The site on this Sm domain-containing protein from Debaryomycetaceae poses a problem in mixed chemistry. Nonpolar side chains from helices and strands lie close to lysines, an arginine and the polar backbone of a strand. A binder must cover the greasy surface without burying polar groups that have no partner.

The target sequence: MTGLSPESLISAQMHVTITDCRNFDGILTAIDPFGNLLLSETYEISKDKFDDSKVHQRKIGLVSIPRSTIKSIKVDKRTHERIFKS

The starting binder, a 124-residue nanobody: QVQLVESGGSLVQPGGSLRLSCAASGRTSSILTVGWFRQAPGKEREFVAAIVLIFDITNYADSAKGRFTLSRDNTKNTVYLQMNSLKPDDTAVYYCAASDILDDDLGPDDYDYWGQGTQVTVSS

Here is the predicted structure of the unmutated complex.
Amino acid sequence: MTGLSPESLISAQMHVTITDCRNFDGILTAIDPFGNLLLSETYEISKDKFDDSKVHQRKIGLVSIPRSTIKSIKVDKRTHERIFKS
Amino acid sequence: QVQLVESGGSLVQPGGSLRLSCAASGRTSSILTVGWFRQAPGKEREFVAAIVLIFDITNYADSAKGRFTLSRDNTKNTVYLQMNSLKPDDTAVYYCAASDILDDDLGPDDYDYWGQGTQVTVSS
């Protein structure tokens, strides 16, 4: 359906959810030959247990996310517009 | 412009299987997410399943998990919904939809293109 490849998303800000439901927000820096994602400037995002309006961020830095653990990927709408608009 | 055409809907017995097709034409290079929705008479349109094409990430509604499987054929610009173990509750018009948003959990308002629908009827 699309001619776009995953490499076209290098430098995009991504929100990635993995199978244990942890959430990561970081910059897609590389994709290895097995489809694993390398994110930089990455934070683990969680909600405060007692106040749902608060979020906690833990800086992880550089992280490799195995393709097999990825449950969901979302790309920020502003980044999407920059990448796919001509 | 993108046009979507669903096919494969028919009358089947409970426990039966169907494969629905969603064929896309036009400017298909902009499509990042394809979703399936269904609507039974007197009910609101209900999410069934979606696929994020770049990463082949799938998301299924609870009612579909374990019974329905998404797949695609890039050479034909087609997404398939394989429906197994069909139940009378699955009776509905099934619609495919396409979006240029990369997100496996979109609501119907985030899909810009819709097919005309294909009827699936599971006899009681």

Numbering runs sequentially along each chain, with no antibody scheme applied. All structures and binding effects here come from computation, and none has been measured. Each variant is built on and compared with the working design, the best so far, and every substitution is in the binder.

## Variant 1

Q: What does D56→E, a longer acid in CDR2, do?

A: The predicted effect is neutral, and the starting design stays. Either acid only grazes the target's R67, so the extra reach yields no salt bridge. The binder's F55 loses its contact with target P6, at no evident cost.

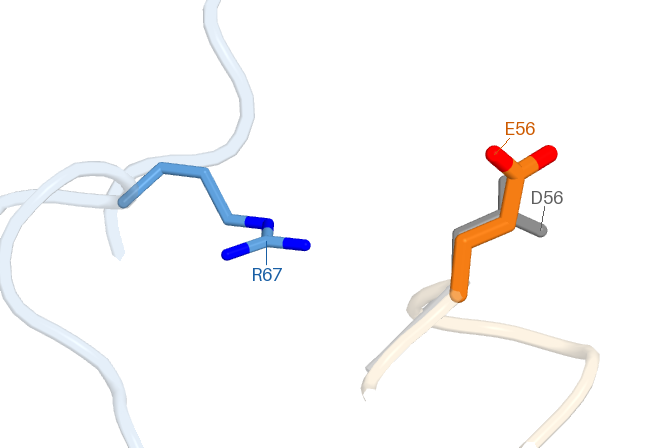
D56→E beside target R67, with the old side chain gray, the new one orange and target residues blue. The close-ups each come from a single predicted structure, whose polar contacts are dashed; the discussion ignores those that don't recur across predictions.

## Variant 2

Q: How does D100→Y, an aromatic ring in CDR3, fare?

A: It ranks about level, and D100 is retained. Both residues make a backbone hydrogen bond to the target's H80, which needs no particular side chain. Tyrosine also packs against H80, but this brings no clear benefit.

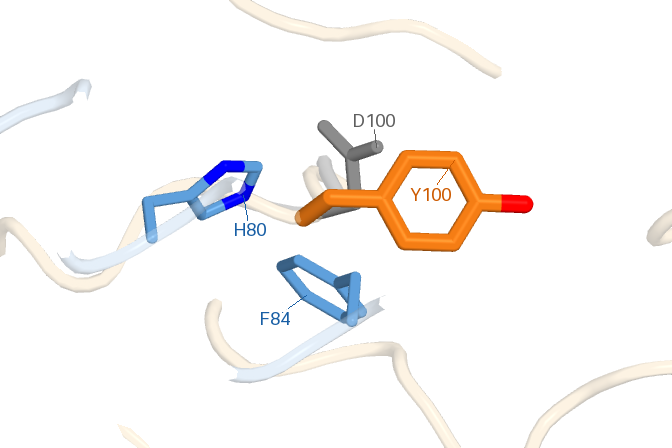
D100→Y with target H80 and F84.

## Variant 3

Q: What comes of T28→A + L32→Y + L102→M?

A: Predicted binding is essentially unchanged, so none is carried forward. In CDR1, position 28 stays at the fringe of the interface, while position 32 trades the target's F84 for L4 and H80. In CDR3, methionine keeps leucine's packing on target L9 and V75 and its backbone bond with V75, but loses I73. Gains and losses may cancel.

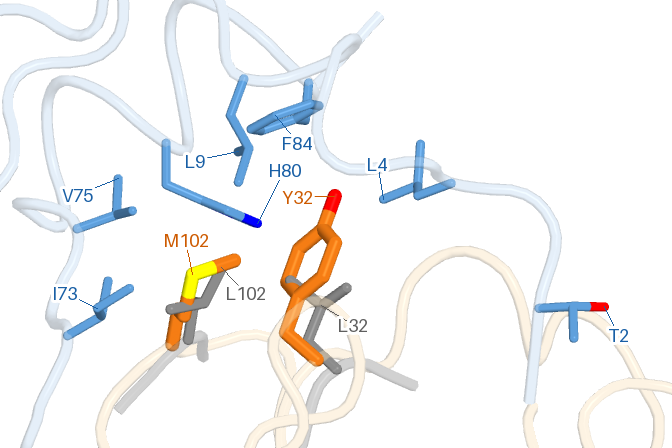
L102→M and L32→Y among target T2, L4, L9, I73, V75, H80 and F84.

## Variant 4

Q: What happens with D104→Y in CDR3?

A: The variant ranks lower and is set aside. D104 hydrogen-bonds to and rests against the target's S72, and forms a salt bridge with K74. With tyrosine the model finds no reliable binding arrangement. A large ring may fit poorly against this polar stretch of strand.

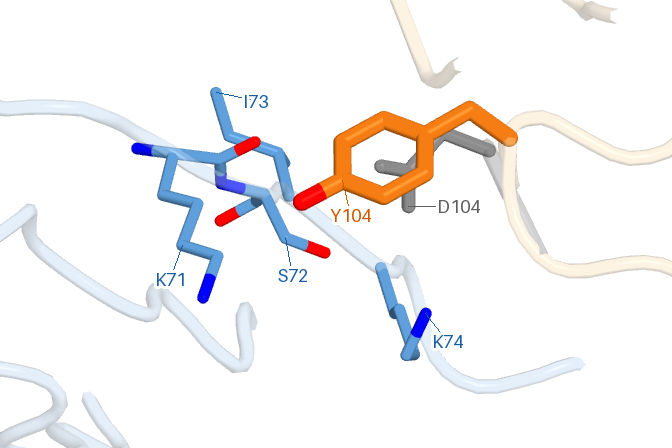
D104→Y laid onto the earlier design's pose, with target K71, S72, I73 and K74.

## Variant 5

Q: Does I57→L, a swap between isomers in CDR2, matter?

A: Yes, it is predicted to bind more tightly and becomes the working design. Isoleucine packs against the target's S72 and I73, and leucine keeps both while also reaching I70. Moving the branch one carbon farther from the backbone plausibly improves the fit in this setting.

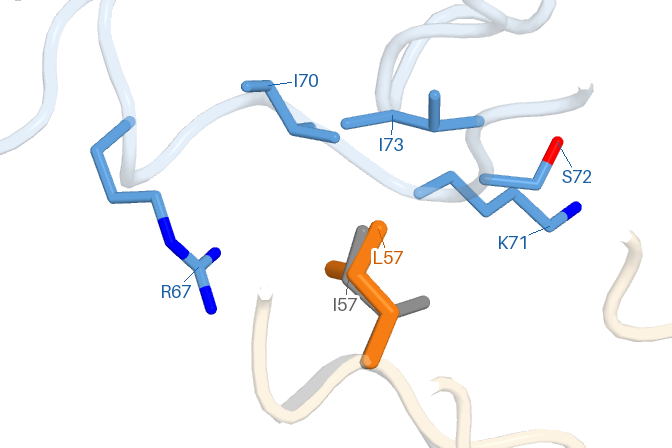
I57→L with target R67, I70, K71, S72 and I73.

## Variant 6

Q: Where does I31→T + L102→Y + D103→S lead?

A: The predicted effect is strongly negative, and the working design stands. Beforehand, I31 in CDR1 covers the target's M1, L102 lies against L9, I73 and V75, and D103 forms a salt bridge with K74. The substitutions add polarity at nonpolar contacts and remove a charge. The variant has no dependable placement, and the blame cannot be divided.

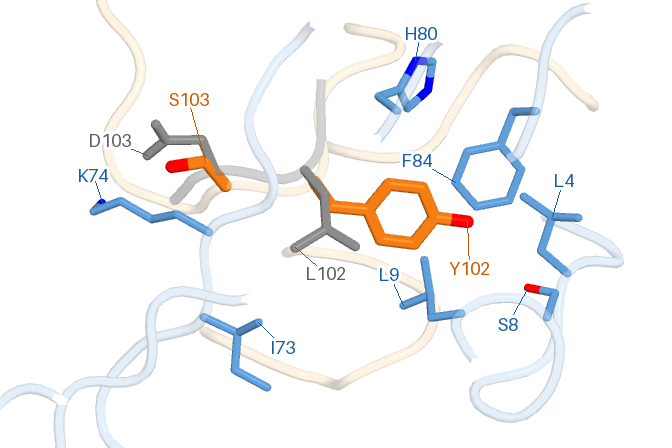
L102→Y and D103→S laid onto the earlier design's pose, near target L9, I73, K74, H80 and F84.

## Variant 7

Q: What is the effect of F55→L in CDR2?

A: Binding is predicted to be weaker, so F55 stays. Its ring spans a nonpolar patch formed by the target's P6, L9, M14 and I73. Leucine keeps the backbone hydrogen bond to R67 and packs against that residue, but leaves the patch, which probably explains the drop. Binder L32 also loses target F84, and hydrogen bonds around M1 and T2 rearrange.

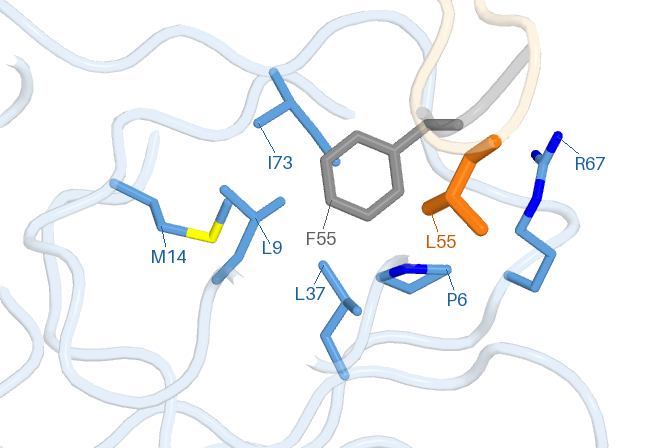
F55→L with target P6, L9, M14, L37, R67 and I73.

## Variant 8

Q: How does D104→N, from acid to amide, compare?

A: It ranks far higher and becomes the working design. The salt bridge to the target's K74 goes, and asparagine instead hydrogen-bonds to the backbone of K71 and I73 while resting on S72. An amide can donate hydrogen bonds to backbone carbonyls, which a carboxylate cannot, and these may be worth more than an exposed ion pair. CDR1 shifts too, with T28 and I31 gaining backbone bonds to target M1 and T2, while a few other contacts lapse.

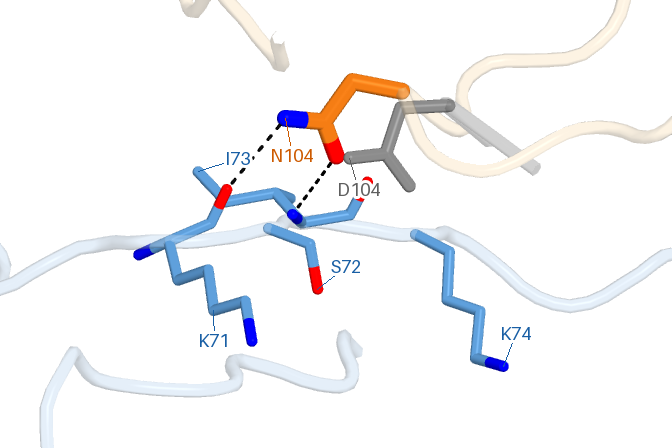
D104→N with target K71, S72, I73 and K74.

## Variant 9

Q: What does F55→L + D100→H + L102→W do?

A: The ranking falls sharply, and the set is dropped. F55 and L102 both pack on the target's L9 and I73, while D100 has a backbone bond to H80. After the change the model cannot place the binder with confidence, so the contacts do not single out a cause.

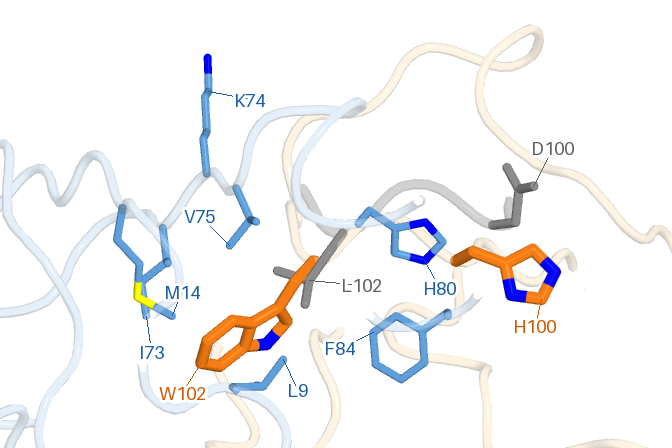
L102→W and D100→H near target L9, M14, I73, V75, H80 and F84.

## Variant 10

Q: And L102→W on its own?

A: It is predicted to bind much more weakly, so L102 remains. Leucine fits among the target's L9, I73, V75 and F84, with its backbone bonded to V75. Tryptophan gives no trustworthy complex. Crowding is a reasonable guess, since the binder's F55 already occupies part of the same patch.

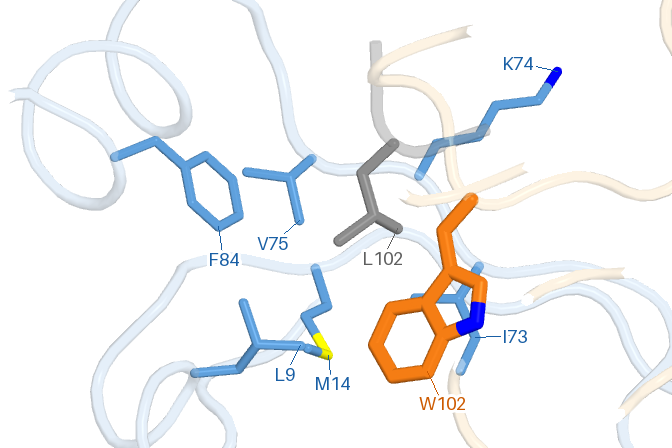
L102→W with target L9, M14, I73, K74, V75 and F84.

## Variant 11

Q: What follows from L57→I + L102→W + G107→P?

A: The predicted effect is heavily negative, and nothing is kept. The set removes the leucines that pack on target I73 and stiffens CDR3 at a glycine with no lasting target contact. No convincing complex emerges. Tryptophan beside F55 could suffice to explain this, leaving the other substitutions' effects unknown.

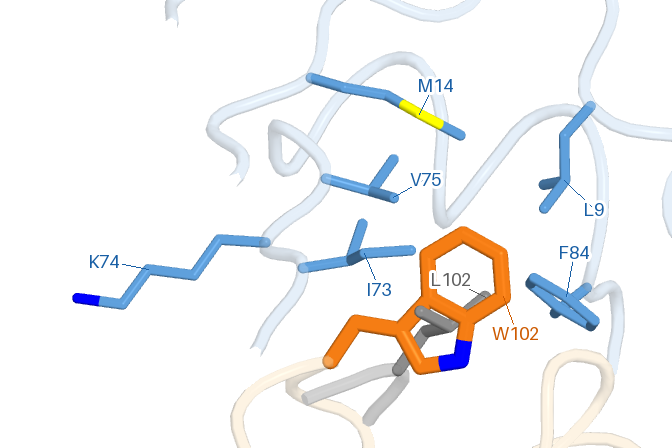
L102→W near target L9, M14, I73, K74, V75 and F84.

## Variant 12

Q: How does D56→G + I101→F + N104→T perform?

A: It ranks far below the working design, which stays. In that design, D56 has a backbone bond to the target's R67, I101 has no stable contact, and N104 bonds to the backbone of K71 and I73. The variant's placement is uncertain. Shorter threonine may miss the amide's bonds, though a looser CDR2 or extra bulk at 101 could also contribute.

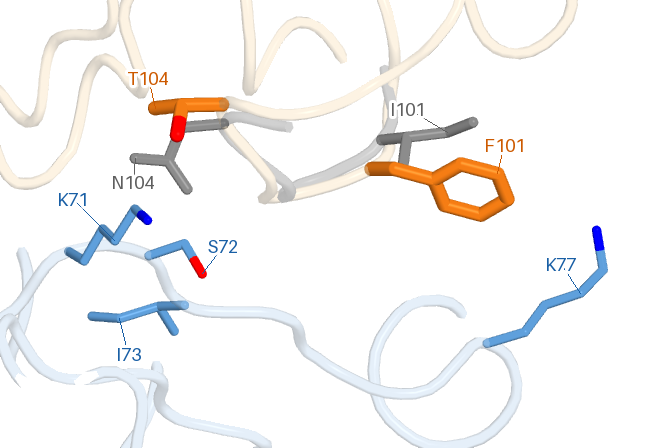
N104→T and I101→F with target K71, S72, I73 and K77.

## Variant 13

Q: What about enlarging side chains with T28→L + F55→W + D103→E?

A: Much weaker binding is predicted, and all are discarded. Leucine lacks the hydroxyl with which T28 can bond to the backbone of target M1. Tryptophan may overfill F55's patch, and glutamate lengthens a side chain already touching K74. With no reliable structure for the variant, these remain conjectures.

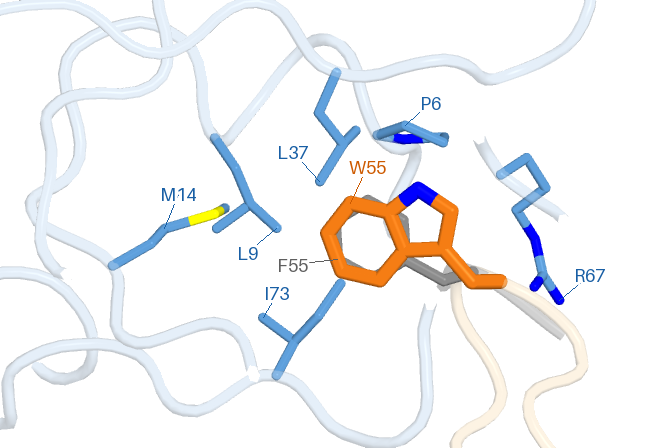
F55→W with target P6, L9, M14, L37, R67 and I73.

## Variant 14

Q: What results from F55→L + L57→I + L102→W?

A: The predicted effect is strongly positive, and this becomes the working design. W102 packs on the target's L9, M14, I73, K74, V75 and F84, and its backbone bond is to H80, where leucine's was to V75. L55 retains P6, L9 and the bond to R67 but gives up M14 and I73. I57 keeps I70 and I73 and loses S72, which binder D105 now touches. N104 loses its bond to K71 and gains a backbone pairing with I73.

The likely reading is that a smaller residue at 55 makes room for tryptophan. Yet variant 9 contains that same pair and ranks far lower, so its H100 or L57 must also matter. The credit belongs to the combination, each member of which is unfavorable when compared singly.

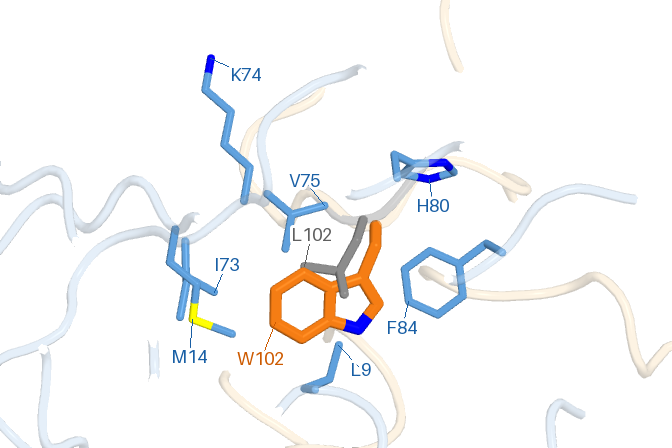
L102→W among target L9, M14, I73, K74, V75, H80 and F84.

## Variant 15

Q: What does I54→Y + L55→G + I57→V do to CDR2?

A: This variant ranks much lower and is not adopted. I54 packs against the target's T2, L4, P6, L9 and F84, L55 against P6 and L9, and I57 against I70 and I73. Enlarging the first and trimming the others probably spoils a close nonpolar fit, but no well-defined complex is available to show which matters most.

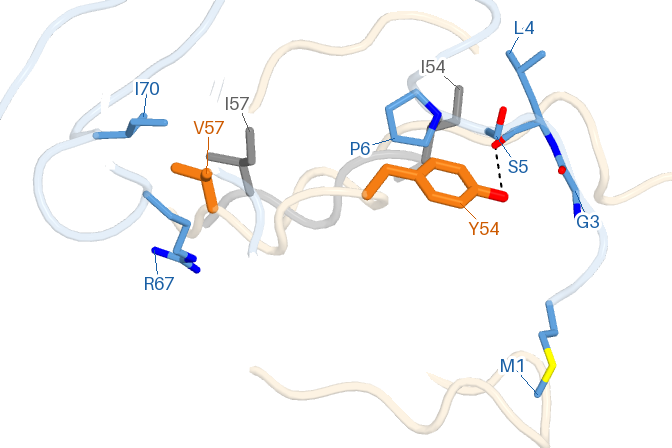
I54→Y and I57→V near target M1, L4, P6, R67 and I70.

## Variant 16

Q: How much does D105→A in CDR3 change?

A: A great deal, as binding is predicted to be far weaker, so D105 stays. The aspartate merely packs against the target's S72, yet with alanine the binder has no secure placement. That contact hardly explains so large a loss. The acid may shape the loop or complement the nearby target lysines.

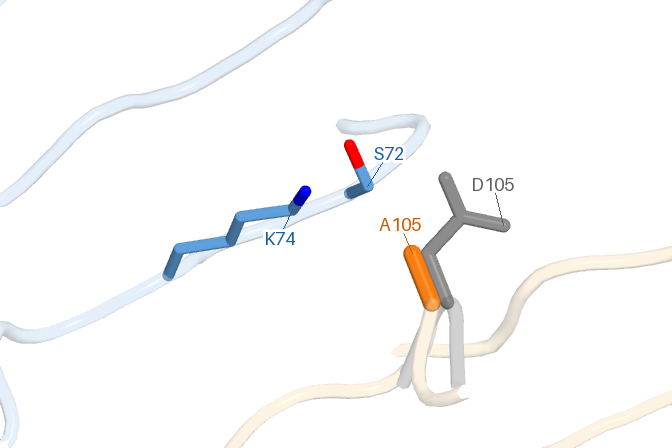
D105→A with target S72 and K74.

## Variant 17

Q: What happens when I101→K puts a positive charge in CDR3?

A: The ranking drops steeply, and I101 is kept. Both side chains only brush the target's H80, so local contacts offer little explanation. Elsewhere, binder T28 loses its bond to target M1, and L53 and I54 lose T2, although framework N77 gains packing on M1. Lysine may alter the loop or be repelled by this basic surface.

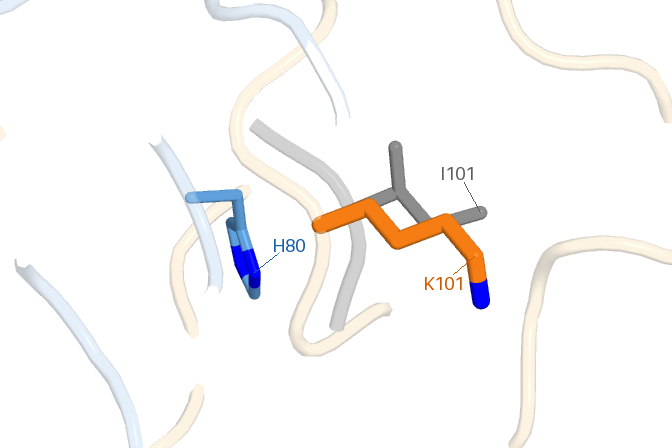
I101→K beside target H80.

## Variant 18

Q: What is the effect of I54→S in CDR2?

A: It is strongly negative in the prediction, and I54 remains. Isoleucine sits among the target's T2, L4, P6, L9 and F84, whereas the serine variant cannot be positioned reliably. A small polar side chain presumably leaves this mostly nonpolar surface uncovered.

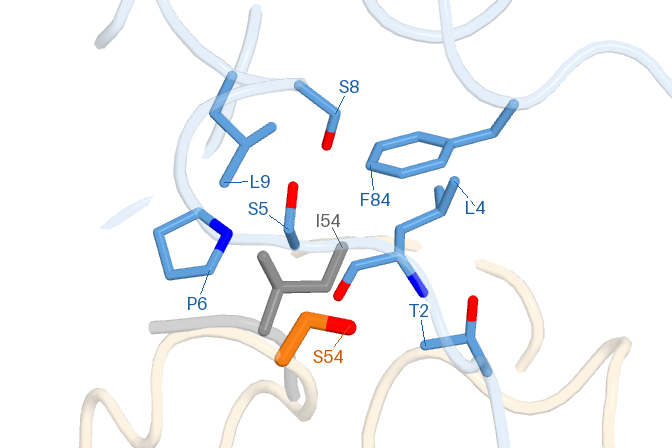
I54→S laid onto the earlier design's pose, with target T2, L4, P6, L9 and F84.

## What this target wants

The best design overall is variant 14, which carries F55→L + L102→W + D104→N relative to the start, with position 57 back at isoleucine. It ranks far higher than the starting design, and its interface is predicted with confidence.

Its sequence: QVQLVESGGSLVQPGGSLRLSCAASGRTSSILTVGWFRQAPGKEREFVAAIVLILDITNYADSAKGRFTLSRDNTKNTVYLQMNSLKPDDTAVYYCAASDIWDNDLGPDDYDYWGQGTQVTVSS

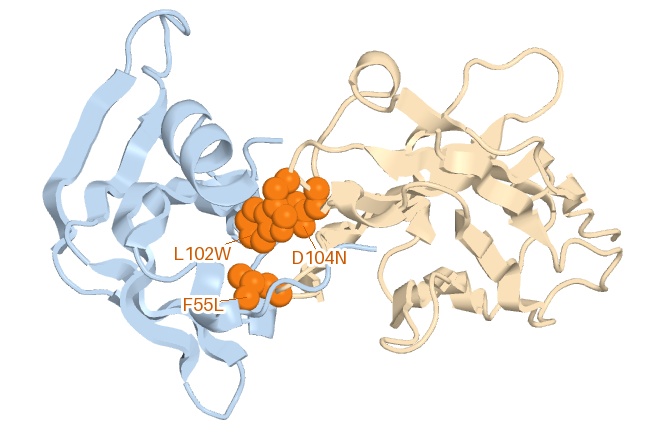
The whole final complex, with the target pale blue, the binder pale orange and side chains that differ from the start as orange spheres.

The predictions favor a nonpolar core whose side chains are sized together. Binder I54 and L55 cover the target's P6 and L9, I57 lies on I70 and I73, and W102 stretches across L9, M14, I73, V75 and F84. Around that core, binder I31, V34, L53 and V79 enclose the target's M1, though their individual contributions are untested.

Along the target's strand from K71 to K74, the predictions favor a small amide at binder position 104 that bonds to backbone, ahead of an acid or an aromatic ring. They also favor keeping aspartate at 105 and isoleucine at 101, despite their modest contacts. The single substitutions tried at 56 and 100 make little difference.

The changes to avoid, by these predictions, are a small polar residue at 54, lysine at 101, tyrosine at 104 and alanine at 105. Tryptophan at 102 is disfavored while F55 remains, and so is shrinking 55 alone. Positions that share a patch are best judged together.